The binder covered a mostly helical face of the target, with oily patches broken up by charged groups, a histidine-bearing loop and stretches of exposed backbone. The target was a bacterial protein, a predicted nucleic acid-binding protein containing a PIN domain. Every structure and every binding result described here was computed, not measured.

Target sequence: MKILFDTNILVDALTEREPFAANASLLLAHVEKHHIQGYLAATTITTLSYLLSKYGSKPLAWQQLDIILQLFEISEINKFIIQQAHSLQAIDFEDAVLYCAAAHSGCHAIVTRNIKDFKTSPIPVYTPDELLVILAIK

The starting binder was an 84-residue minibinder that laid two helices across this face.

Starting binder sequence: GEAEREELREQLEMAERGAEKLADTFRVTDEVVAALEEAAENDGDRAEVYRRIARKIESQKPANPAFARRNQRTIRSLRERLAQ

Predicted starting complex, target first:
């Protein structure tokens, strides 16, 4: 099952942000063990680089990004994706770009803590808790 | 010109490939719902958790048809422009 991870899930796990870090870390373990195929939008990578450098160090950020790039596939964002997201007239354009990219990469769902930000998503949107339940029954 | 027609062909390929990916996602989504419903029958203690998630997935379907319909309109428009 192909899952696009919202940026905040990676931040929760990498910064150990409670109360969210436990479920985020369990989901990363599922990616590492190949129980799911993890995807990130290209814009998530640049956001993670900024945050990891700002709140940690550039050498550590470099190291963590290398691990992330080995674990995750990247959902492409091109002109067609941007134009499609724009045509949806979503309240949050950044989120529309994310779920359009996810859909075109063949992702089966998005995992995020902020379900309401993805109301117009063409694919299912799960919280970390919900995705962990789905993974336990398969 | 030829450059414009090549761009239209590329856009059409992207839209058609997207439709195929979305169709596969809908099939997997149906499988997830079925698995949740089966789990609810086999584990009474967690049955309401499984049914709640299944109901949530089903409630998202109106957004899915609207997006798919818009993509099909795009495909039709691109095919018409390329055929002229």
């Amino acid at each position: 099952m192909k899952i696009l991870f919202d940026t905040n899930i990676l931040v929760d796990a990498l910064t150990e942000r409670e109360p969210f870090a436990a479920n985020a870390s369990l989901l990363l373990a599922h990616v590492e063990k190949h129980h799911i195929q993890g995807y990130l939008a290209a814009t998530t990578i640049t956001t993670l680089s900024y945050l990891l450098s700002k709140y940690g160090s550039k050498p550590l950020a470099w190291q963590q990004l290398d691990i992330i790039l080995q674990l995750f596939e990247i959902s492409e964002i091109n002109k067609f994706i941007i134009q499609q997201a724009h045509s949806l007239q979503a309240i949050d354009f950044e989120d529309a770009v994310l779920y359009c990219a996810a859909a075109h990469s063949g992702c089966h769902a998005i995992v995020t803590r902020n379900i309401k930000d993805f109301k117009t998503s063409p694919i299912p949107v799960y919280t970390p808790d919900e995705l962990l339940v789905i993974l336990a029954i398969k | 010109g030829e450059a414009e027609r090549e761009e239209l062909r590329e856009q059409l390929e992207m839209a058609e490939r997207g439709a195929e990916k979305l169709a596969d996602t809908f099939r997997v989504t149906d499988e997830v719902v079925a698995a949740l419903e089966e789990a609810a029958e086999n584990d009474g203690d967690r049955a309401e958790v499984y049914r709640r998630i299944a109901r949530k997935i089903e409630s998202q379907k109106p957004a899915n048809p609207a997006f798919a319909r818009r993509n099909q309109r795009t495909i039709r428009s691109l095919r018409e422009r390329l055929a002229q």

In the starting model, the binder's first helix ran from Glu7, paired with the target's Lys79, past Phe80, His108 and Pro124 to Ile134 and Ile137. Its second helix covered Val133, Glu130, Tyr126 and Pro122, and reached Leu88 and Cys100. This design was the first baseline.

## Step 1: positions 36 and 56

The changes were leucine 36 to tryptophan and lysine 56 to methionine. Leu36 had packed on the target's Ile137; Lys56 had packed on Ile115 and Glu130 and formed a salt bridge with Glu130. Predicted affinity fell sharply, and the baseline stood. Trp36 reached both Ile134 and Ile137, while Met56 touched Glu130 and Ile134 without the salt bridge. Methionine has no charge to offer Glu130, which probably contributed.

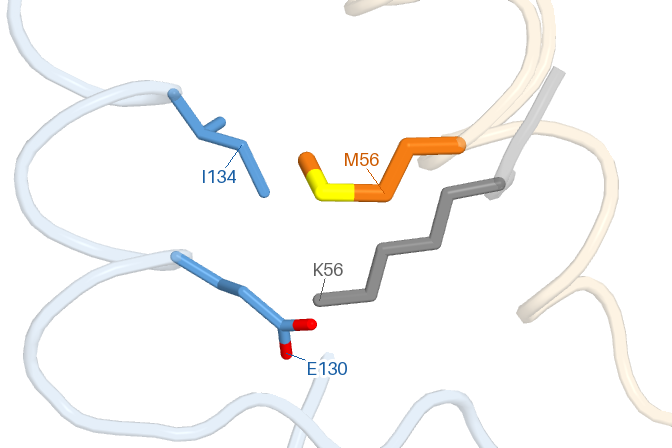
Lysine 56 to methionine near the target's Glu130 and Ile134, with the old side chain gray, the new one orange, target residues blue, and the old binder laid onto the new pose. Each close-up shows one of several predicted models, with close polar atoms joined by dashes; a bond that most other predictions lack is treated as absent in the text.

## Step 2: positions 21 and 24

Lysine 21 became arginine and aspartate 24 became asparagine. Lys21 had rested on Gly106, uncomfortably near the like-charged Lys2 of the target; Asp24 had hydrogen-bonded to His108. Computed binding went down a long way, so neither change was kept. The model gave no reliable placement for the pair, so no new contacts could be read. Asparagine's loss of negative charge beside His108 may have hurt.

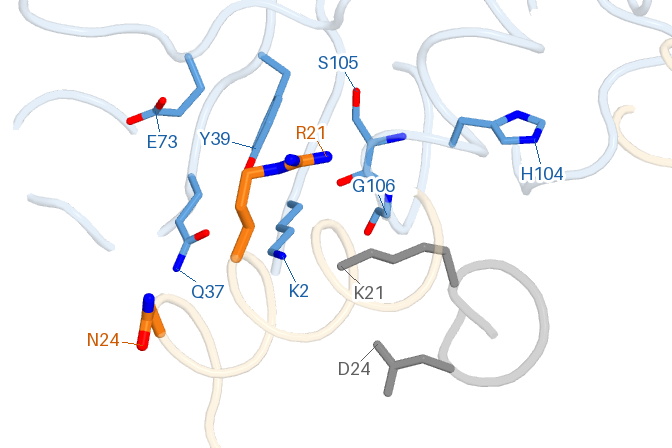
Lysine 21 to arginine and aspartate 24 to asparagine, laid onto the earlier design's pose, with the target's Lys2, Gln37, Tyr39, Glu73, His104, Ser105 and Gly106.

## Step 3: positions 25 and 36

Here threonine 25 was changed to valine and leucine 36 to isoleucine. Thr25 had hydrogen-bonded to the backbone of the target's Cys107 and packed on His108 and Ile123; Leu36 had sat against Ile137. There was a large drop in predicted affinity, and the baseline was unchanged. Again the pose was too uncertain to interpret. Valine's side chain cannot hydrogen-bond, so losing the link to Cys107 is a plausible cause.

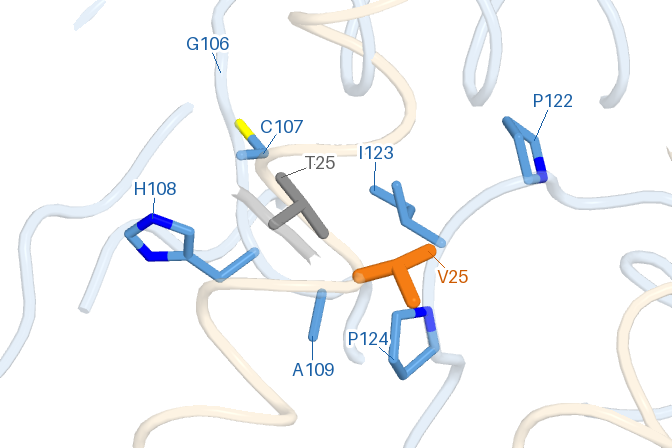
Threonine 25 to valine, laid onto the earlier design's pose, with the target's Gly106, Cys107, His108, Ala109, Pro122, Ile123 and Pro124.

## Step 4: positions 7, 21, 57 and 71

Four changes came together: glutamate 7 to glycine, lysine 21 to glutamate, isoleucine 57 to lysine and asparagine 71 to leucine. Glu7 had its salt bridge with Lys79, Lys21 its contact with Gly106, and Ile57 its packing on Tyr126; Asn71 had only grazed Gln84. Computed binding went down, and all four were dropped. Glu21 still met Gly106 and Leu71 found His104, but Gly7 touched nothing steadily and Lys57 hardly met Tyr126. Losing the charge pair at Lys79 was probably part of the cost.

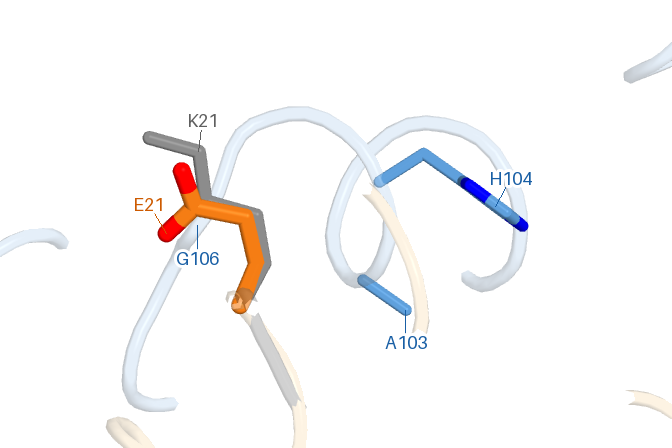
Lysine 21 to glutamate beside the target's Ala103, His104 and Gly106.

## Step 5: positions 7, 24, 56 and 60

The next set was glutamate 7 to arginine, aspartate 24 to asparagine, lysine 56 to leucine and glutamine 60 to arginine. The old residues had held Lys79, His108, Glu130 (with Ile115) and the backbone of Val125, in that order. Predicted affinity fell heavily, leaving the baseline in place. No trustworthy pose emerged. Arginine 7 would have put positive charge near Lys79, a likely source of repulsion, though the four effects cannot be separated.

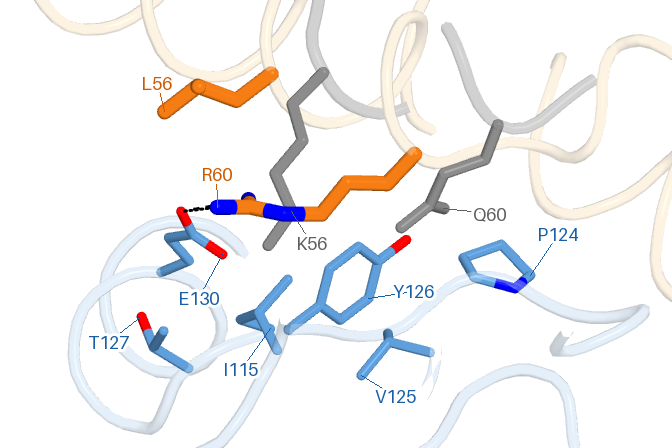
Glutamine 60 to arginine and lysine 56 to leucine near the target's Ile115, Pro124, Val125, Tyr126, Thr127 and Glu130.

## Step 6: positions 36 and 60

Leucine 36 went to phenylalanine and glutamine 60 to arginine. Leu36 had packed on Ile137, and Gln60 had hydrogen-bonded to Val125's backbone. Computed binding went sharply down; neither was adopted. Yet Phe36 touched Val133, Ile134 and Ile137, and Arg60 kept the Val125 bond while adding a salt bridge with Glu130. Elsewhere, Glu7 lost Lys79 and Val49 lost Val133. These losses may matter, but the contacts do not fully account for so large a fall.

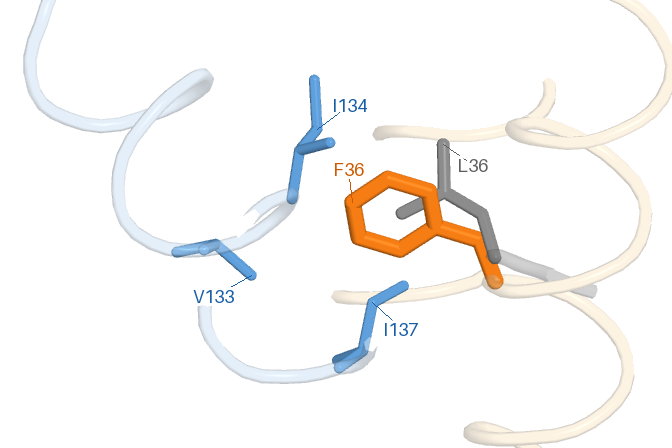
Leucine 36 to phenylalanine against the target's Val133, Ile134 and Ile137.

## Step 7: positions 21 and 64

Lysine 21 was changed to asparagine and asparagine 64 to glutamine. Lys21 had packed on Gly106 near Lys2, and Asn64 on Pro122. Predicted affinity rose, so both changes were carried forward into a new baseline. Asn21 kept Gly106 and hydrogen-bonded to the backbone of His104; Gln64 still packed on Pro122. Removing a positive charge near Lys2 while gaining a polar link probably helped, though the two changes were not tested apart. Gln11 also now packed on Phe80, and Arg70 on Leu88.

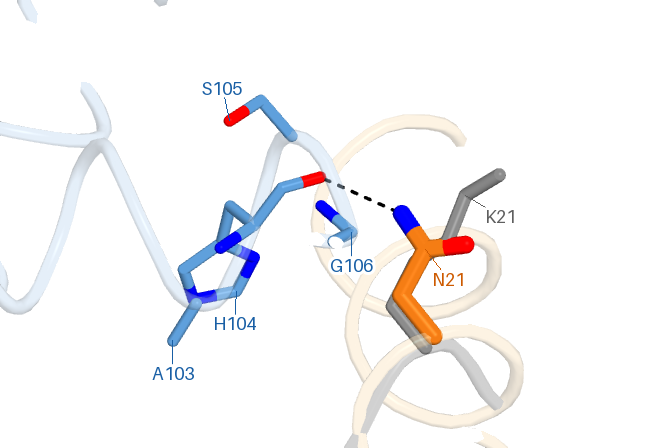
Lysine 21 to asparagine beside the target's Ala103, His104, Ser105 and Gly106.

## Step 8: positions 25 and 63

On the new baseline, threonine 25 became aspartate and alanine 63 became isoleucine. Thr25 had bonded to Cys107's backbone and packed on His108 and Ile123; Ala63 had packed on Thr120. Computed binding dropped severely, and the baseline held. Asp25 kept the packing but not the hydrogen bond, and Ile63 stayed on Thr120. A negative charge against the oily Ile123 was probably unwelcome.

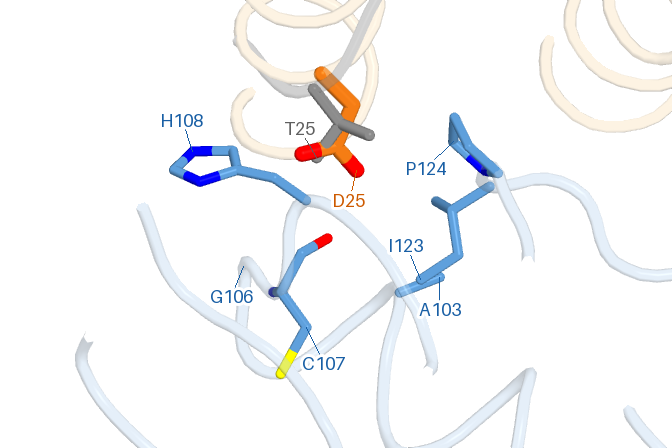
Threonine 25 to aspartate near the target's Ala103, Gly106, Cys107, His108, Ile123 and Pro124.

## Step 9: positions 25 and 56

This time threonine 25 went to tyrosine and lysine 56 to phenylalanine, replacing the Cys107 backbone bond at one site and the Glu130 salt bridge at the other. Predicted affinity again fell by a wide margin, and both were discarded. Tyr25 switched its hydrogen bond to Ala103's backbone and packed on Ala103, Gly106, Cys107 and Ile123; Phe56 still packed on Ile115 and Glu130. Phenylalanine could not replace lysine's charge, a likely part of the loss.

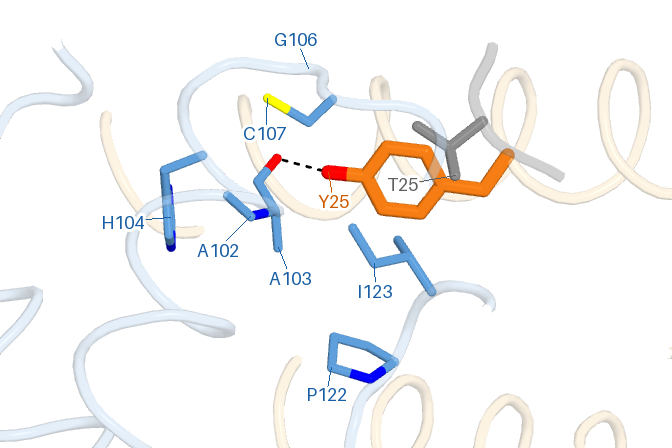
Threonine 25 to tyrosine near the target's Ala102, Ala103, His104, Gly106, Cys107, Pro122 and Ile123.

## Step 10: positions 32, 46, 53 and 56

Valine 32 to leucine, arginine 46 to lysine, isoleucine 53 to threonine and lysine 56 to arginine were tried as a set. Val32 had packed on Ile134; Arg46 had only skimmed Val133; Ile53 had covered Glu130, Val133 and Ile134; Lys56 had paired with Glu130. Computed binding was essentially unchanged, and the baseline was retained. Leu32 added Tyr126, Thr53 lost Ile134, and Lys46 touched nothing steadily. Arg56 kept the salt bridge and added a bond to Val125's backbone, probably because it preserved the positive charge.

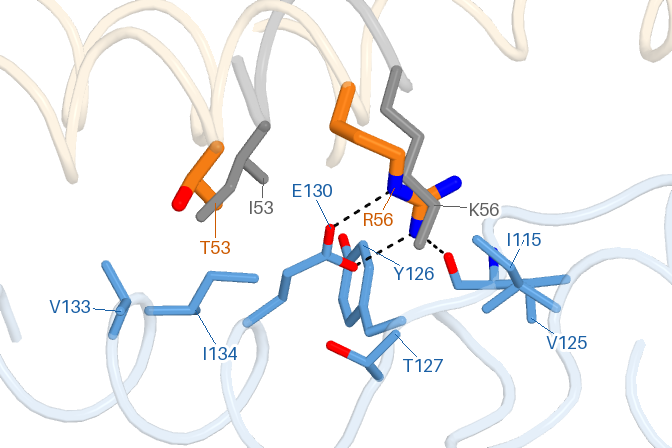
Lysine 56 to arginine and isoleucine 53 to threonine near the target's Ile115, Val125, Tyr126, Thr127, Glu130, Val133 and Ile134.

## Step 11: positions 15 and 29

Alanine 15 was changed to asparagine and threonine 29 to valine. Ala15 had packed on Phe80 and Thr29 on Pro124. Predicted affinity fell, so the baseline stayed. Both new residues kept those partners, but Glu7 lost its salt bridge with Lys79 and Gln11 its contact with Phe80. The bulkier, polar asparagine may have disturbed the packing around Phe80.

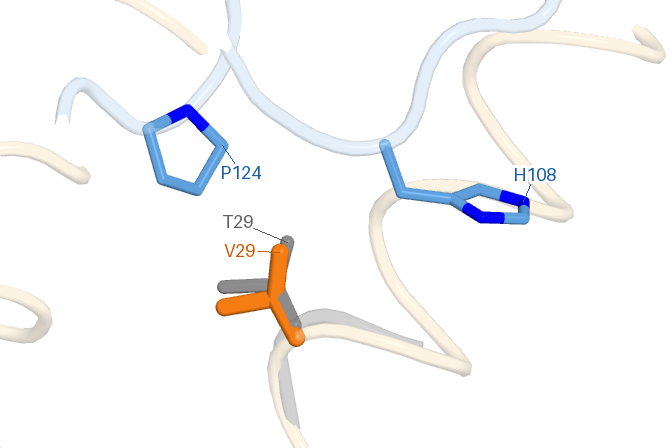
Threonine 29 to valine near the target's His108 and Pro124.

## Step 12: positions 36 and 56

Leucine 36 became alanine and lysine 56 became tyrosine. Leu36 had packed on Ile137; Lys56 had packed on Ile115 and Glu130 and paired with the latter. Computed binding went down, and neither change was kept. Ala36 scarcely reached Ile137. Tyr56 gained Val125 and Tyr126, plus a hydrogen bond to Val125's backbone, but had no salt bridge. Alanine was probably too short to fill the oily spot at Ile137.

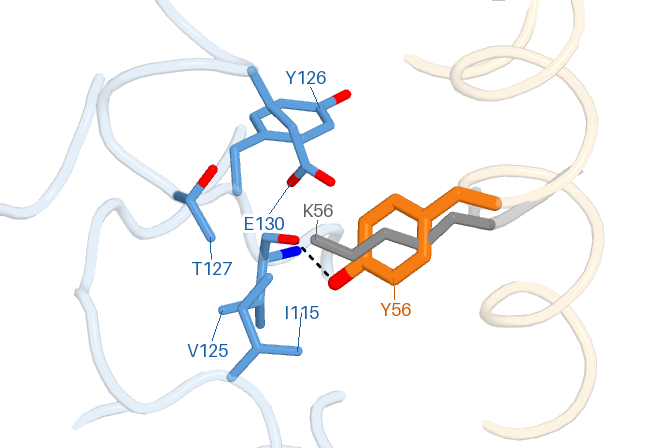
Lysine 56 to tyrosine among the target's Ile115, Val125, Tyr126, Thr127 and Glu130.

## Step 13: positions 15 and 21

Alanine 15 went to isoleucine, and the baseline's asparagine 21 to glutamine. Ala15 had packed on Phe80; Asn21 had packed on Gly106 and bonded to His104's backbone. There was a plain fall in predicted affinity, and the baseline remained. Ile15 still met Phe80, though Gln11 no longer did. Gln21 kept Gly106 but lost the His104 bond, perhaps because its longer side chain suited that spot less well.

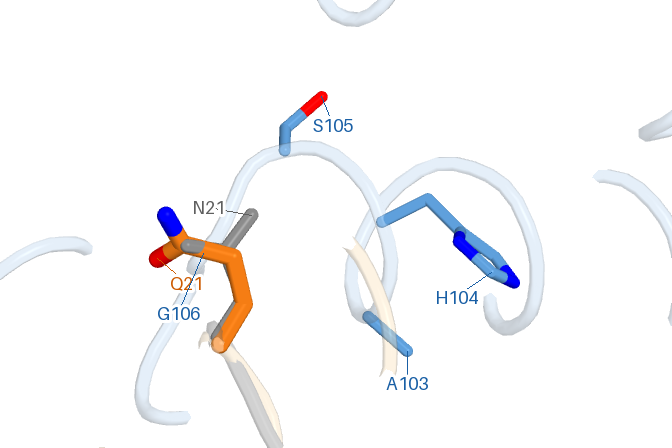
Asparagine 21 to glutamine beside the target's Ala103, His104, Ser105 and Gly106.

## Step 14: positions 24, 57, 60 and 67

The changes were aspartate 24 to histidine, isoleucine 57 to tryptophan, glutamine 60 to tyrosine and phenylalanine 67 to valine. Asp24 had bonded to His108, Ile57 had packed on Tyr126, Gln60 had bonded to Val125's backbone, and Phe67 had packed on Leu88, Cys100 and Pro122. Computed binding collapsed, and the set was rejected. His24, Tyr60 and Val67 made only marginal contacts, while Trp57 moved to Pro124. Valine was probably too small to fill phenylalanine's place.

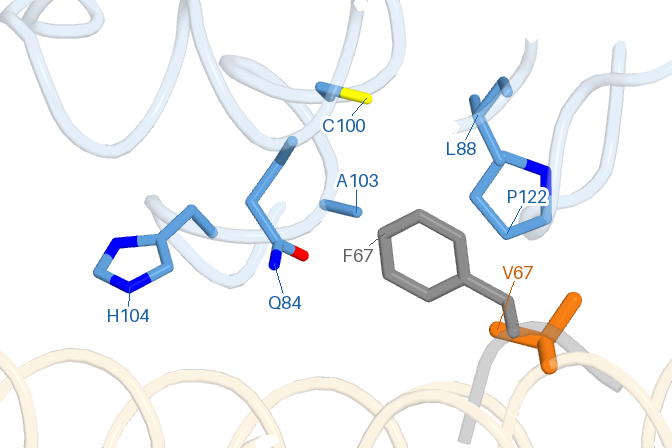
Phenylalanine 67 to valine near the target's Gln84, Leu88, Cys100, Ala103, His104 and Pro122.

## Step 15: positions 26, 36, 56 and 70

Phenylalanine 26 to isoleucine, leucine 36 to tyrosine, lysine 56 to histidine and arginine 70 to phenylalanine came next. Phe26 had barely met Pro122; Leu36 had packed on Ile137, Lys56 had paired with Glu130, and Arg70 had packed on Leu88. Predicted affinity fell steeply, with nothing carried forward. Tyr36 moved to Ile134, His56 kept only a hydrogen bond to Glu130 alongside Ile115, and Phe70 shifted to Gln84 and Ser87. Ile26 had no steady contact. The hydrogen bonds of Asp24 and Thr25 also vanished, a likely part of the damage.

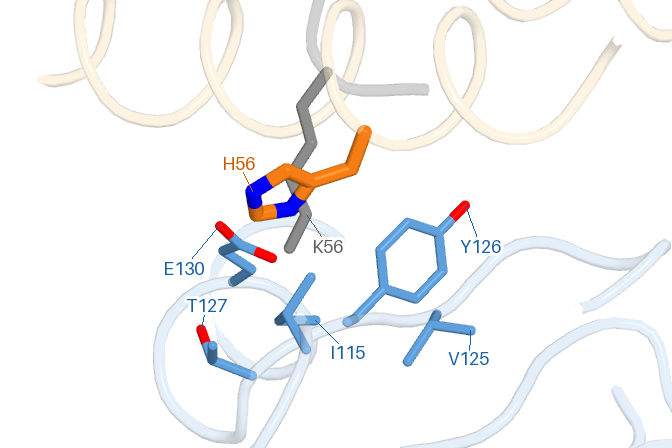
Lysine 56 to histidine near the target's Ile115, Val125, Tyr126, Thr127 and Glu130.

## Step 16: positions 46, 57, 63 and 74

Arginine 46 became glutamine, isoleucine 57 threonine, alanine 63 methionine and threonine 74 valine. Ile57 had packed on Tyr126 and Ala63 on Thr120, while Arg46 and Thr74 had been peripheral, near Val133 and Phe80. Computed binding held level, and the baseline was not replaced. Thr57 hydrogen-bonded to Tyr126 and packed on Pro124; Met63 touched Thr120 and Ser121. Gln46 and Val74 still contributed little. Threonine's hydroxyl probably made up for isoleucine's lost oily surface.

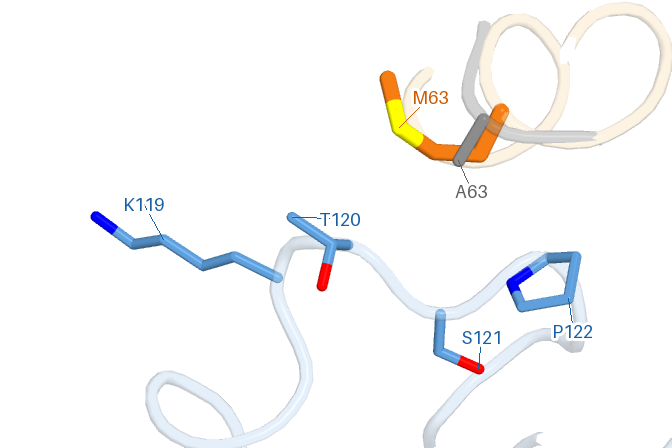
Alanine 63 to methionine near the target's Lys119, Thr120, Ser121 and Pro122.

## Step 17: positions 18, 57, 60 and 63

Glycine 18 was changed to aspartate, isoleucine 57 to threonine, glutamine 60 to tyrosine and alanine 63 to isoleucine. Gly18 had only brushed His104; the others had met Tyr126, Val125's backbone and Thr120. Predicted affinity rose, and all four changes entered the baseline. Asp18 hydrogen-bonded to His104 and Thr57 to Tyr126. Tyr60 kept the Val125 bond and packed on Ile123, Pro124 and Val125, while Ile63 met Pro122. The added polar and oily contacts probably helped together; no single change can take the credit.

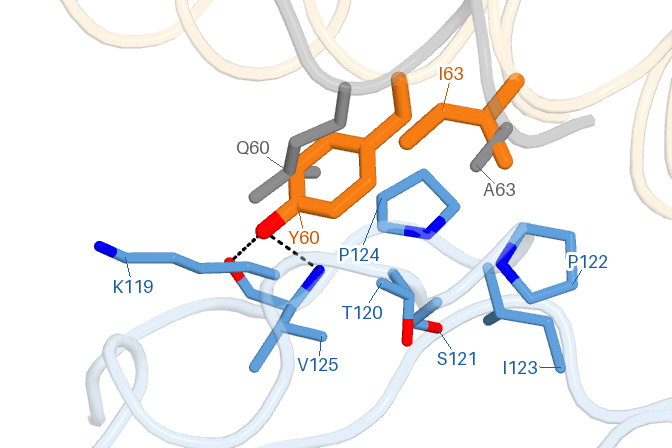
Glutamine 60 to tyrosine and alanine 63 to isoleucine near the target's Lys119, Thr120, Ser121, Pro122, Ile123, Pro124 and Val125.

## Step 18: positions 7 and 49

Glutamate 7 went to tyrosine and valine 49 to alanine. Glu7 had paired with Lys79, and Val49 had packed on Val133. Computed binding stayed about the same, so the baseline was kept. Tyr7 only lightly met Lys79 and Gln83, and Ala49 made no steady contact. Both sites sit toward the ends of the interface, which may be why their losses cost so little.

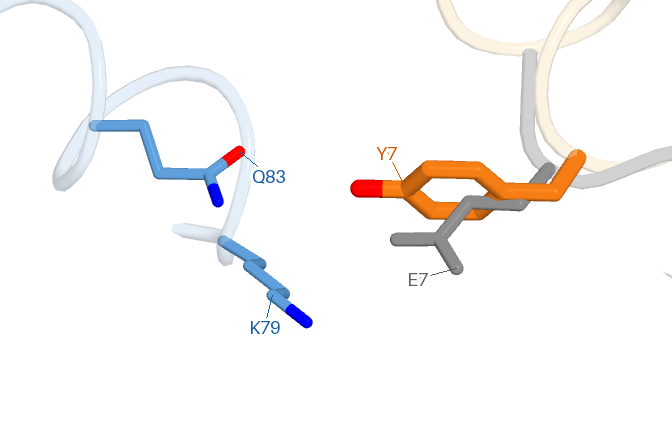
Glutamate 7 to tyrosine near the target's Lys79 and Gln83.

## Where the design ended

The best design overall was the one from step 17, with asparagine 21, glutamine 64, aspartate 18, threonine 57, tyrosine 60 and isoleucine 63. Its predicted affinity was far above that of the start.

Final binder sequence: GEAEREELREQLEMAERDAENLADTFRVTDEVVAALEEAAENDGDRAEVYRRIARKTESYKPIQPAFARRNQRTIRSLRERLAQ

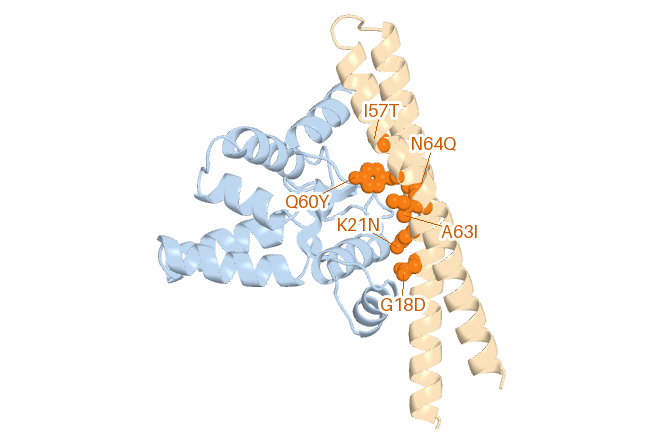
The whole final complex, target pale blue and binder pale orange, with the side chains that differ from the start shown as orange spheres.

## What this target wants

The predictions favored a binder that matches polar groups along the His104 to His108 loop. Threonine at 25, bonded to Cys107's backbone, outdid valine, aspartate and tyrosine, and aspartate at 24 outdid asparagine and histidine, though always with other changes alongside. Asparagine at 21 and aspartate at 18 both reached His104 in the best design.

Near Glu130, position 56 favored a positive charge: arginine held level, while uncharged or weakly basic replacements came with losses. At 36, leucine against Ile134 and Ile137 was never bettered by a larger, smaller or branched side chain. Position 15, beside Phe80, favored small alanine, and 67 favored phenylalanine over valine in the one mixed test.

Around Tyr126 and Pro122 to Val125, threonine 57, tyrosine 60 and isoleucine 63 worked as a group. Tyrosine 60 also appeared in a set that failed, so its value may depend on its neighbors. Near Lys79, glutamate 7 is a sensible choice but perhaps not essential, since tyrosine there cost nothing clear; arginine is best avoided.

Above all, the predictions warn against counting contacts alone: several changes that touched more of the target still lowered predicted affinity.